# Side-chain changes in a minibinder against precorrin-2 dehydrogenase

Target, a bacterial precorrin-2 dehydrogenase: MSFFPAYLKLDNKKILVVGGGKIAGDKISHLLDFTHNITIIAPEIDERVQEFITTHSLPYHKRSYQTGDVEGFFIVIVAVDDLEVQKTIYEECQKYGALCNAVDSVEYCDFIFPSYIKKGELIIAFSTSGASPALSKYLRRAIEKLLPANIASFLQELKTLRATLPKGKERMELLDKKAKEYIQKHFKG

Starting binder, 64 residues: DYSEARIDAFVDRLRGLSREERYRRAREEKRRYAAEIEDPRDRLEQNEQLMIAFQLRLEELDDD

The binder's third helix lay across a site lined by the target's Phe3, Ile112, Phe113 and Ser127–Pro133. Around it stood charged target residues, including Asp26, Lys27, Asp104, Lys137 and Arg140.

All structures and binding changes were computed, and none was confirmed by measurement. Each design was made from the incumbent, the best design so far, and compared with it.

## Leu44Gln

Relative to the starting binder, Leu44Gln improved predicted binding and became the incumbent. Leucine, in the third helix, had rested against the target's Asp26, Lys27, His30 and Phe113, whereas glutamine kept only Lys27. The gain despite reduced contact suggested that these mostly polar surroundings suited a side chain able to hydrogen-bond.

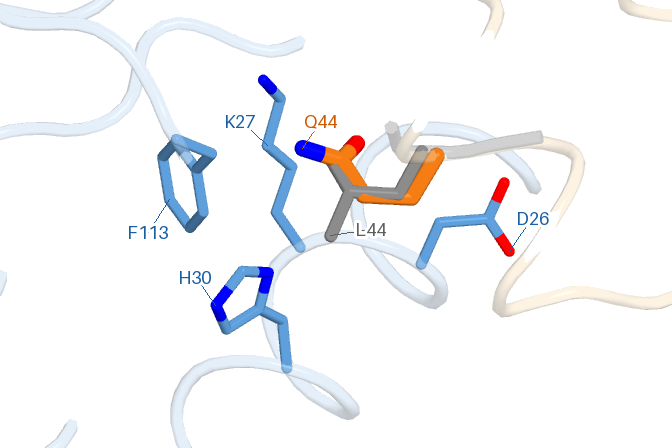
Leu44Gln beside target Asp26, Lys27, His30 and Phe113, with the old side chain gray, the new one orange and target residues blue. Dashes in these pictures mark polar contacts in a single prediction; some don't hold up in repeat predictions, and the text doesn't count them.

## Lys30Arg and Gln55His

In comparison to the incumbent, the design carrying Lys30Arg and Gln55His showed a gain in predicted affinity, and both changes were kept. In the second helix, Arg30 preserved lysine's salt bridge to target Asp104 and hydrogen bond to the Val103 backbone. In the third, His55 still lay against target Met1 and Val106 and also reached Glu107. Neither change could be credited separately.

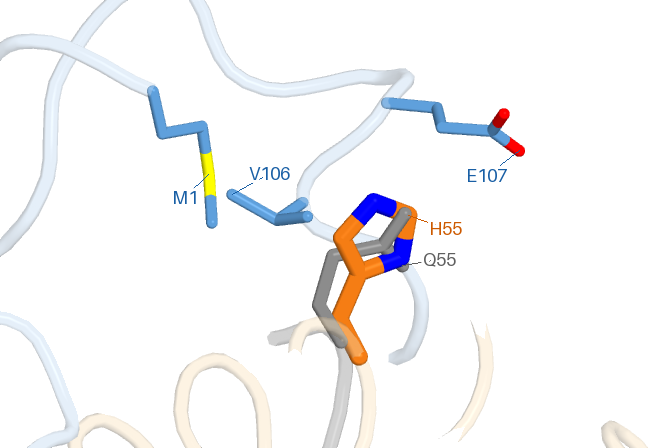
Gln55His with target Met1, Val106 and Glu107.

## Ala53Gly

Ala53Gly was predicted to leave affinity about the same, so the incumbent stayed. Alanine's methyl group had sat against target Gly130 and Pro133, while glycine only grazed Gly130. That small nonpolar contact apparently contributed little.

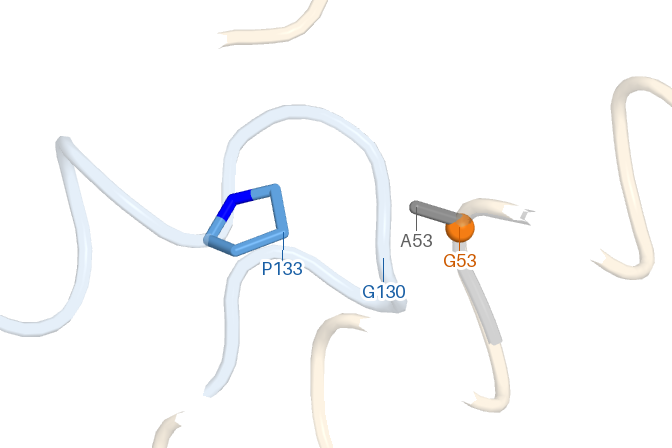
Ala53Gly with target Gly130 and Pro133.

## Arg27Asn and Glu48Asn

With Arg27Asn and Glu48Asn in place, the incumbent remained the better predicted binder. Asn27 stayed against target Asp104 and hydrogen-bonded to its backbone, but lost Leu83. Glu48 had formed a salt bridge with target Lys27, hydrogen-bonded to Asn101 and the Phe113 backbone, and packed against Ile112 and Phe113. The shorter, neutral Asn48 managed only a hydrogen bond to Lys27. Losing that network was a plausible cause, though the change at 27 may have shared the blame.

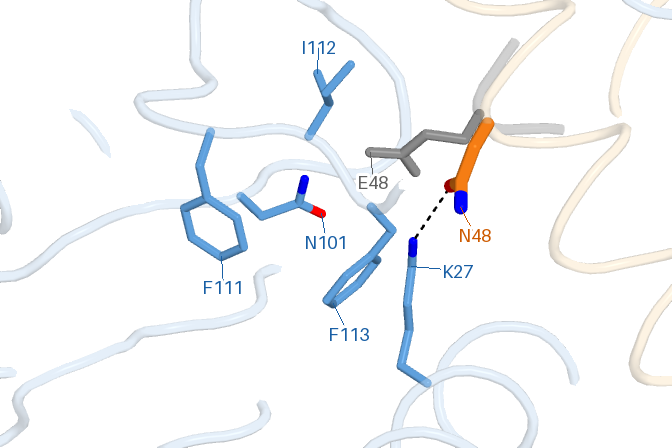
Glu48Asn with target Lys27, Asn101, Ile112 and Phe113.

## Glu4Asp, Met51Leu and Ala53Gly

Together, Glu4Asp, Met51Leu and Ala53Gly boosted predicted binding, and all three were carried forward. In the first helix, Asp4 kept the hydrogen bond to target Ser132 and added one to the Ala134 backbone, while nearby binder Tyr2 settled against Pro133 and Lys137. Leu51 covered target Asp104, Ser105 and Val106 as methionine had, and Gly53 only brushed Gly130 and Pro133. Since Ala53Gly alone had been neutral, the gain probably came from one or both of its partners.

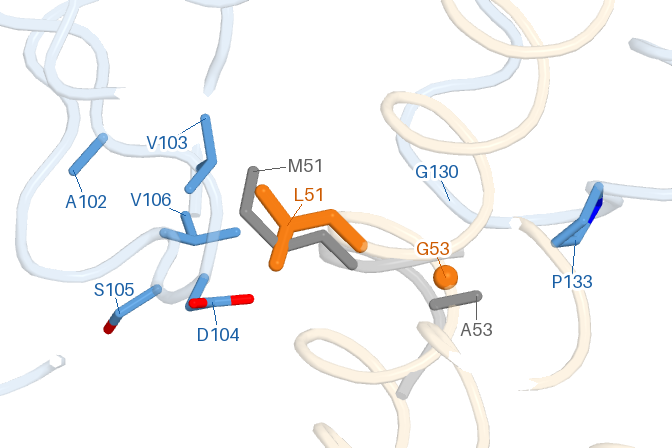
Met51Leu and Ala53Gly with target Asp104, Ser105, Val106, Gly130 and Pro133.

## Arg41Met

With Arg41Met, predicted binding deteriorated, and the change was dropped. Early in the third helix, arginine had hydrogen-bonded to the backbone of target Tyr116 and lain against Tyr116 and Arg140. Methionine could not donate that bond and scarcely reached either residue. Those interactions seemed to outweigh any repulsion between the two arginines.

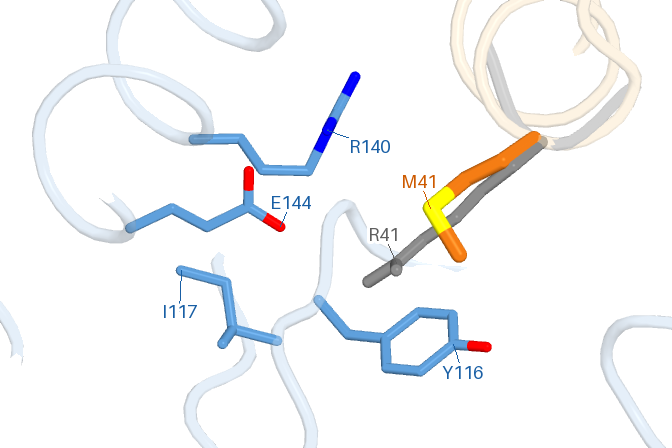
Arg41Met with target Tyr116, Ile117, Arg140 and Glu144.

## Arg19Met and Arg57His

The design carrying Arg19Met and Arg57His showed a large loss of predicted affinity and was rejected. Arg19 had paired with target Glu107, and Arg57 had hydrogen-bonded to the backbone of Gly130 and Ala131. Neither replacement held a steady contact, probably because methionine lacked the charge and histidine the reach. Binder Tyr2 also lost its hold, and the damage could not be apportioned.

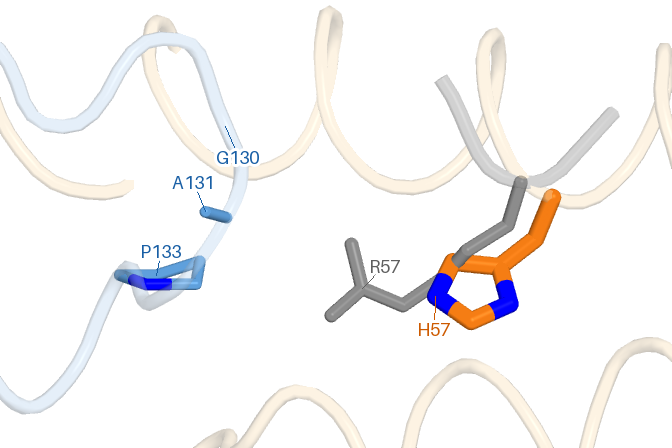
Arg57His with target Gly130, Ala131 and Pro133.

## Asp1Glu and Gln44Tyr

Asp1Glu with Gln44Tyr was predicted to roughly preserve affinity, and neither was adopted. At the binder's N terminus, Glu1 lost aspartate's salt bridge to target Lys137. Gln44 had by then lain against target Asp26, Lys27 and His30, and tyrosine's larger ring added Phe113 and Tyr116. The two effects may have cancelled, or both may have been minor.

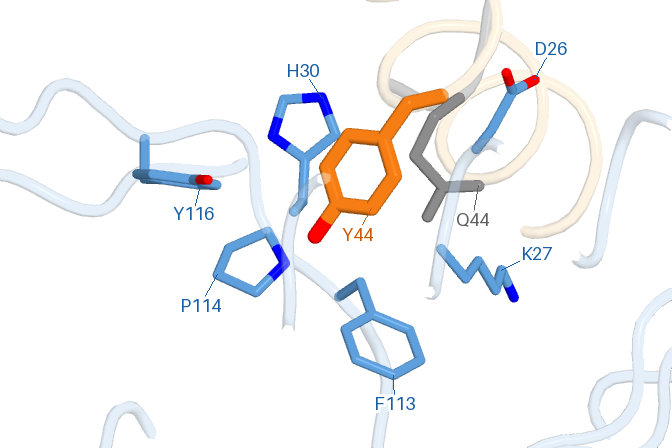
Gln44Tyr with target Asp26, Lys27, His30, Phe113 and Tyr116.

## Arg43Asn

Arg43Asn left the incumbent by far the better predicted binder, and was discarded. Arginine had formed a salt bridge with target Asp26, despite the like charges of target Lys22 and Arg48 nearby. Asparagine merely touched Asp26, and binder Pro40 and Arg41 also lost contacts. The salt bridge therefore appeared to anchor the start of the third helix.

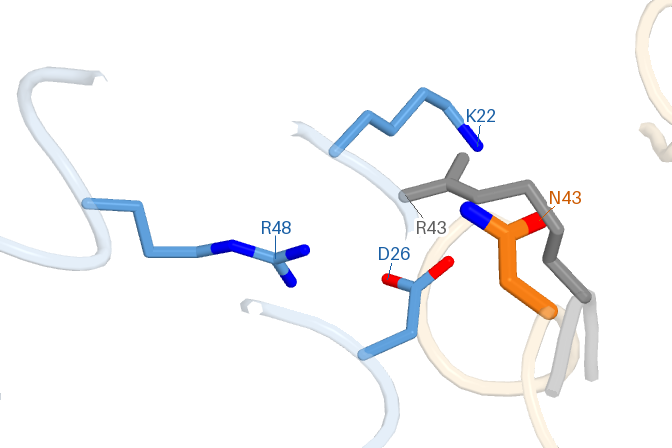
Arg43Asn with target Lys22, Asp26 and Arg48.

## Arg27Asp, Glu45Arg and Ile52Phe

The combination of Arg27Asp, Glu45Arg and Ile52Phe sharply reduced predicted binding and was not kept. No reliable bound arrangement emerged, so explanations rested on the old contacts. Asp27 would have faced target Asp104, and Arg45 would have turned a salt bridge with target Arg140 into repulsion. Phenylalanine might have crowded the space Ile52 filled among target Met1, Phe3, Ile112, Ser129 and Gly130.

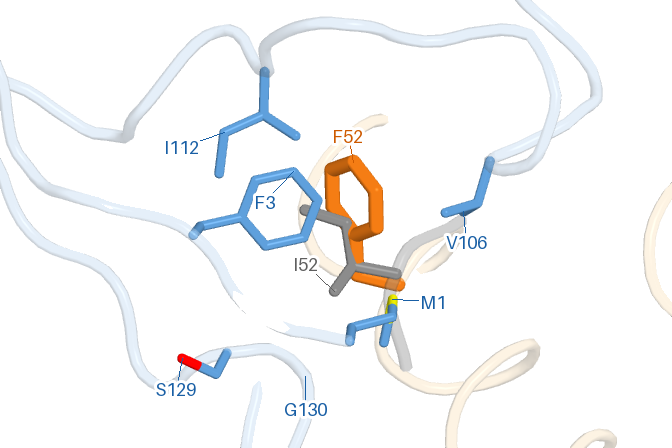
Ile52Phe with target Met1, Phe3, Ile112, Ser129 and Gly130.

## Glu45Asn

Predicted binding declined with Glu45Asn, and the incumbent stood. Asparagine still lay against target Ser115 and Arg140 but gave up the salt bridge to Arg140. It gained a hydrogen bond to the Tyr116 backbone, while binder Arg41 lost its own. A negative charge here seemed more useful than a neutral amide.

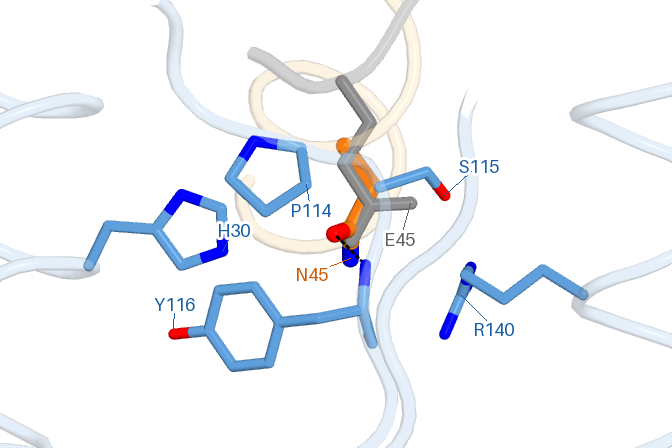
Glu45Asn with target Ser115, Tyr116 and Arg140.

## Arg30Lys and Gln49Lys

The design carrying Arg30Lys and Gln49Lys lost predicted affinity and was set aside. Lys30 made the same contacts as arginine with target Val103 and Asp104. Lys49 traded glutamine's hydrogen bond to target Ser127 for one to the Phe126 backbone, and packed against Ser115 as well as Ser136. A charge among these neutral residues may have been costly, although the reversal at 30 could also have mattered.

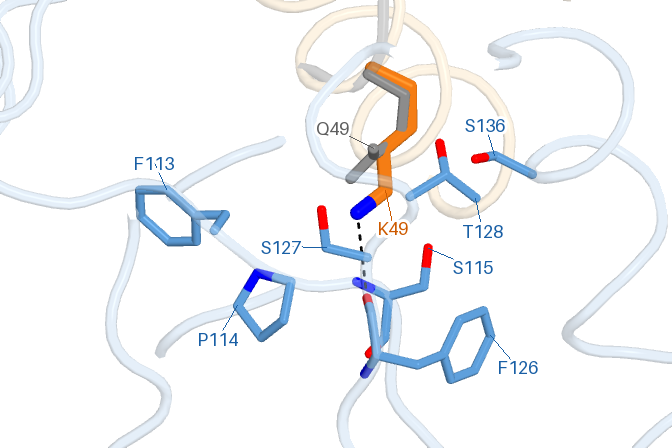
Gln49Lys with target Ser115, Phe126, Ser127 and Ser136.

## Gln44Leu and Glu48Arg

Gln44Leu with Glu48Arg was predicted to reduce affinity greatly, and both were rejected. Leu44 undid an earlier gain and lost touch with target Lys27. Binder Arg48 hydrogen-bonded to target His30, but forfeited glutamate's bonds to Asn101 and the Phe113 backbone and put a positive charge beside Lys27. That charge reversal probably compounded the cost of restoring leucine.

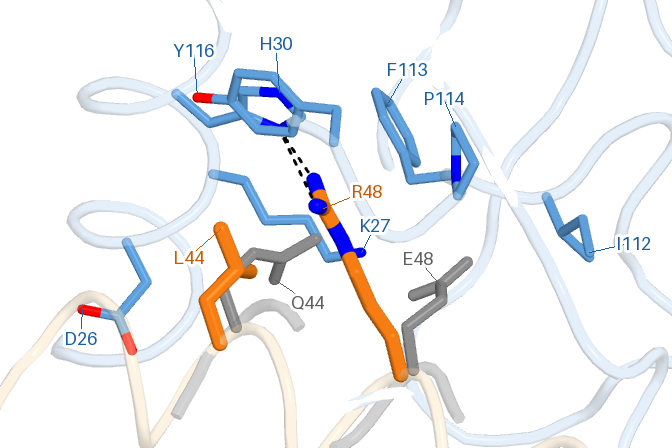
Gln44Leu and Glu48Arg with target Asp26, Lys27, His30 and Phe113.

## His55Thr

With His55Thr, the incumbent was about matched as a predicted binder and kept its place. Threonine rested against target Met1 and Val106 just as histidine had, so the ring seemed dispensable. Binder Arg19 lost its salt bridge to target Glu107 at no evident cost, hinting that Arg57 had mattered more in their joint replacement.

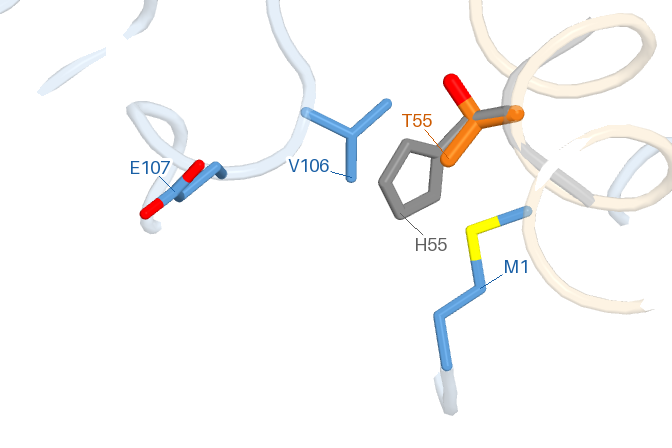
His55Thr with target Met1, Val106 and Glu107.

## Arg27Leu

Arg27Leu reduced predicted binding and was not retained. Both side chains packed against target Asp104, so the local contacts did not explain the loss. Arginine's charge may have complemented that acidic patch, and binder Tyr2 also slipped from target Pro133 and Lys137.

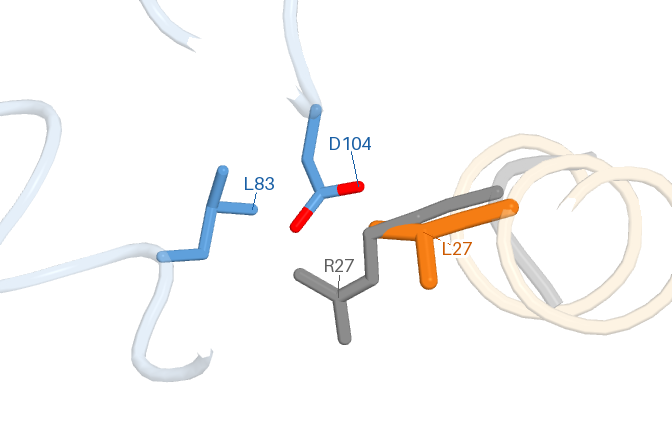
Arg27Leu with target Leu83 and Asp104.

## What the predictions favored

The best design carried Glu4Asp, Lys30Arg, Leu44Gln, Met51Leu, Ala53Gly and Gln55His, and was predicted to bind far better than the starting binder.

Final sequence: DYSDARIDAFVDRLRGLSREERYRRAREERRRYAAEIEDPRDRQEQNEQLLIGFHLRLEELDDD

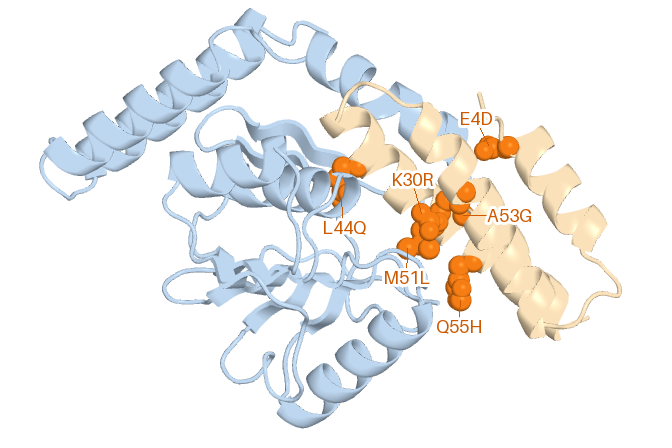
The final complex, with the target pale blue, the binder pale orange and side chains that differ from the start as orange spheres.

The predictions favored a third helix with long, charged side chains matched to the target. Single changes supported Arg43 against target Asp26, Glu45 against Arg140, and Arg41 at the Tyr116 backbone, along with the second helix's Arg27 beside Asp104. Combined changes pointed less firmly to Glu48 against target Lys27, neutral Gln49 at Ser127, and Arg57 at the Gly130–Ala131 backbone.

Binder Leu51 and Ile52 supplied nonpolar packing, though neither was tested alone. Position 44 did better with glutamine than leucine, while 53 and 55 tolerated smaller residues. The changes to avoid were shortening or neutralizing the charged anchors and, probably, reversing their charges.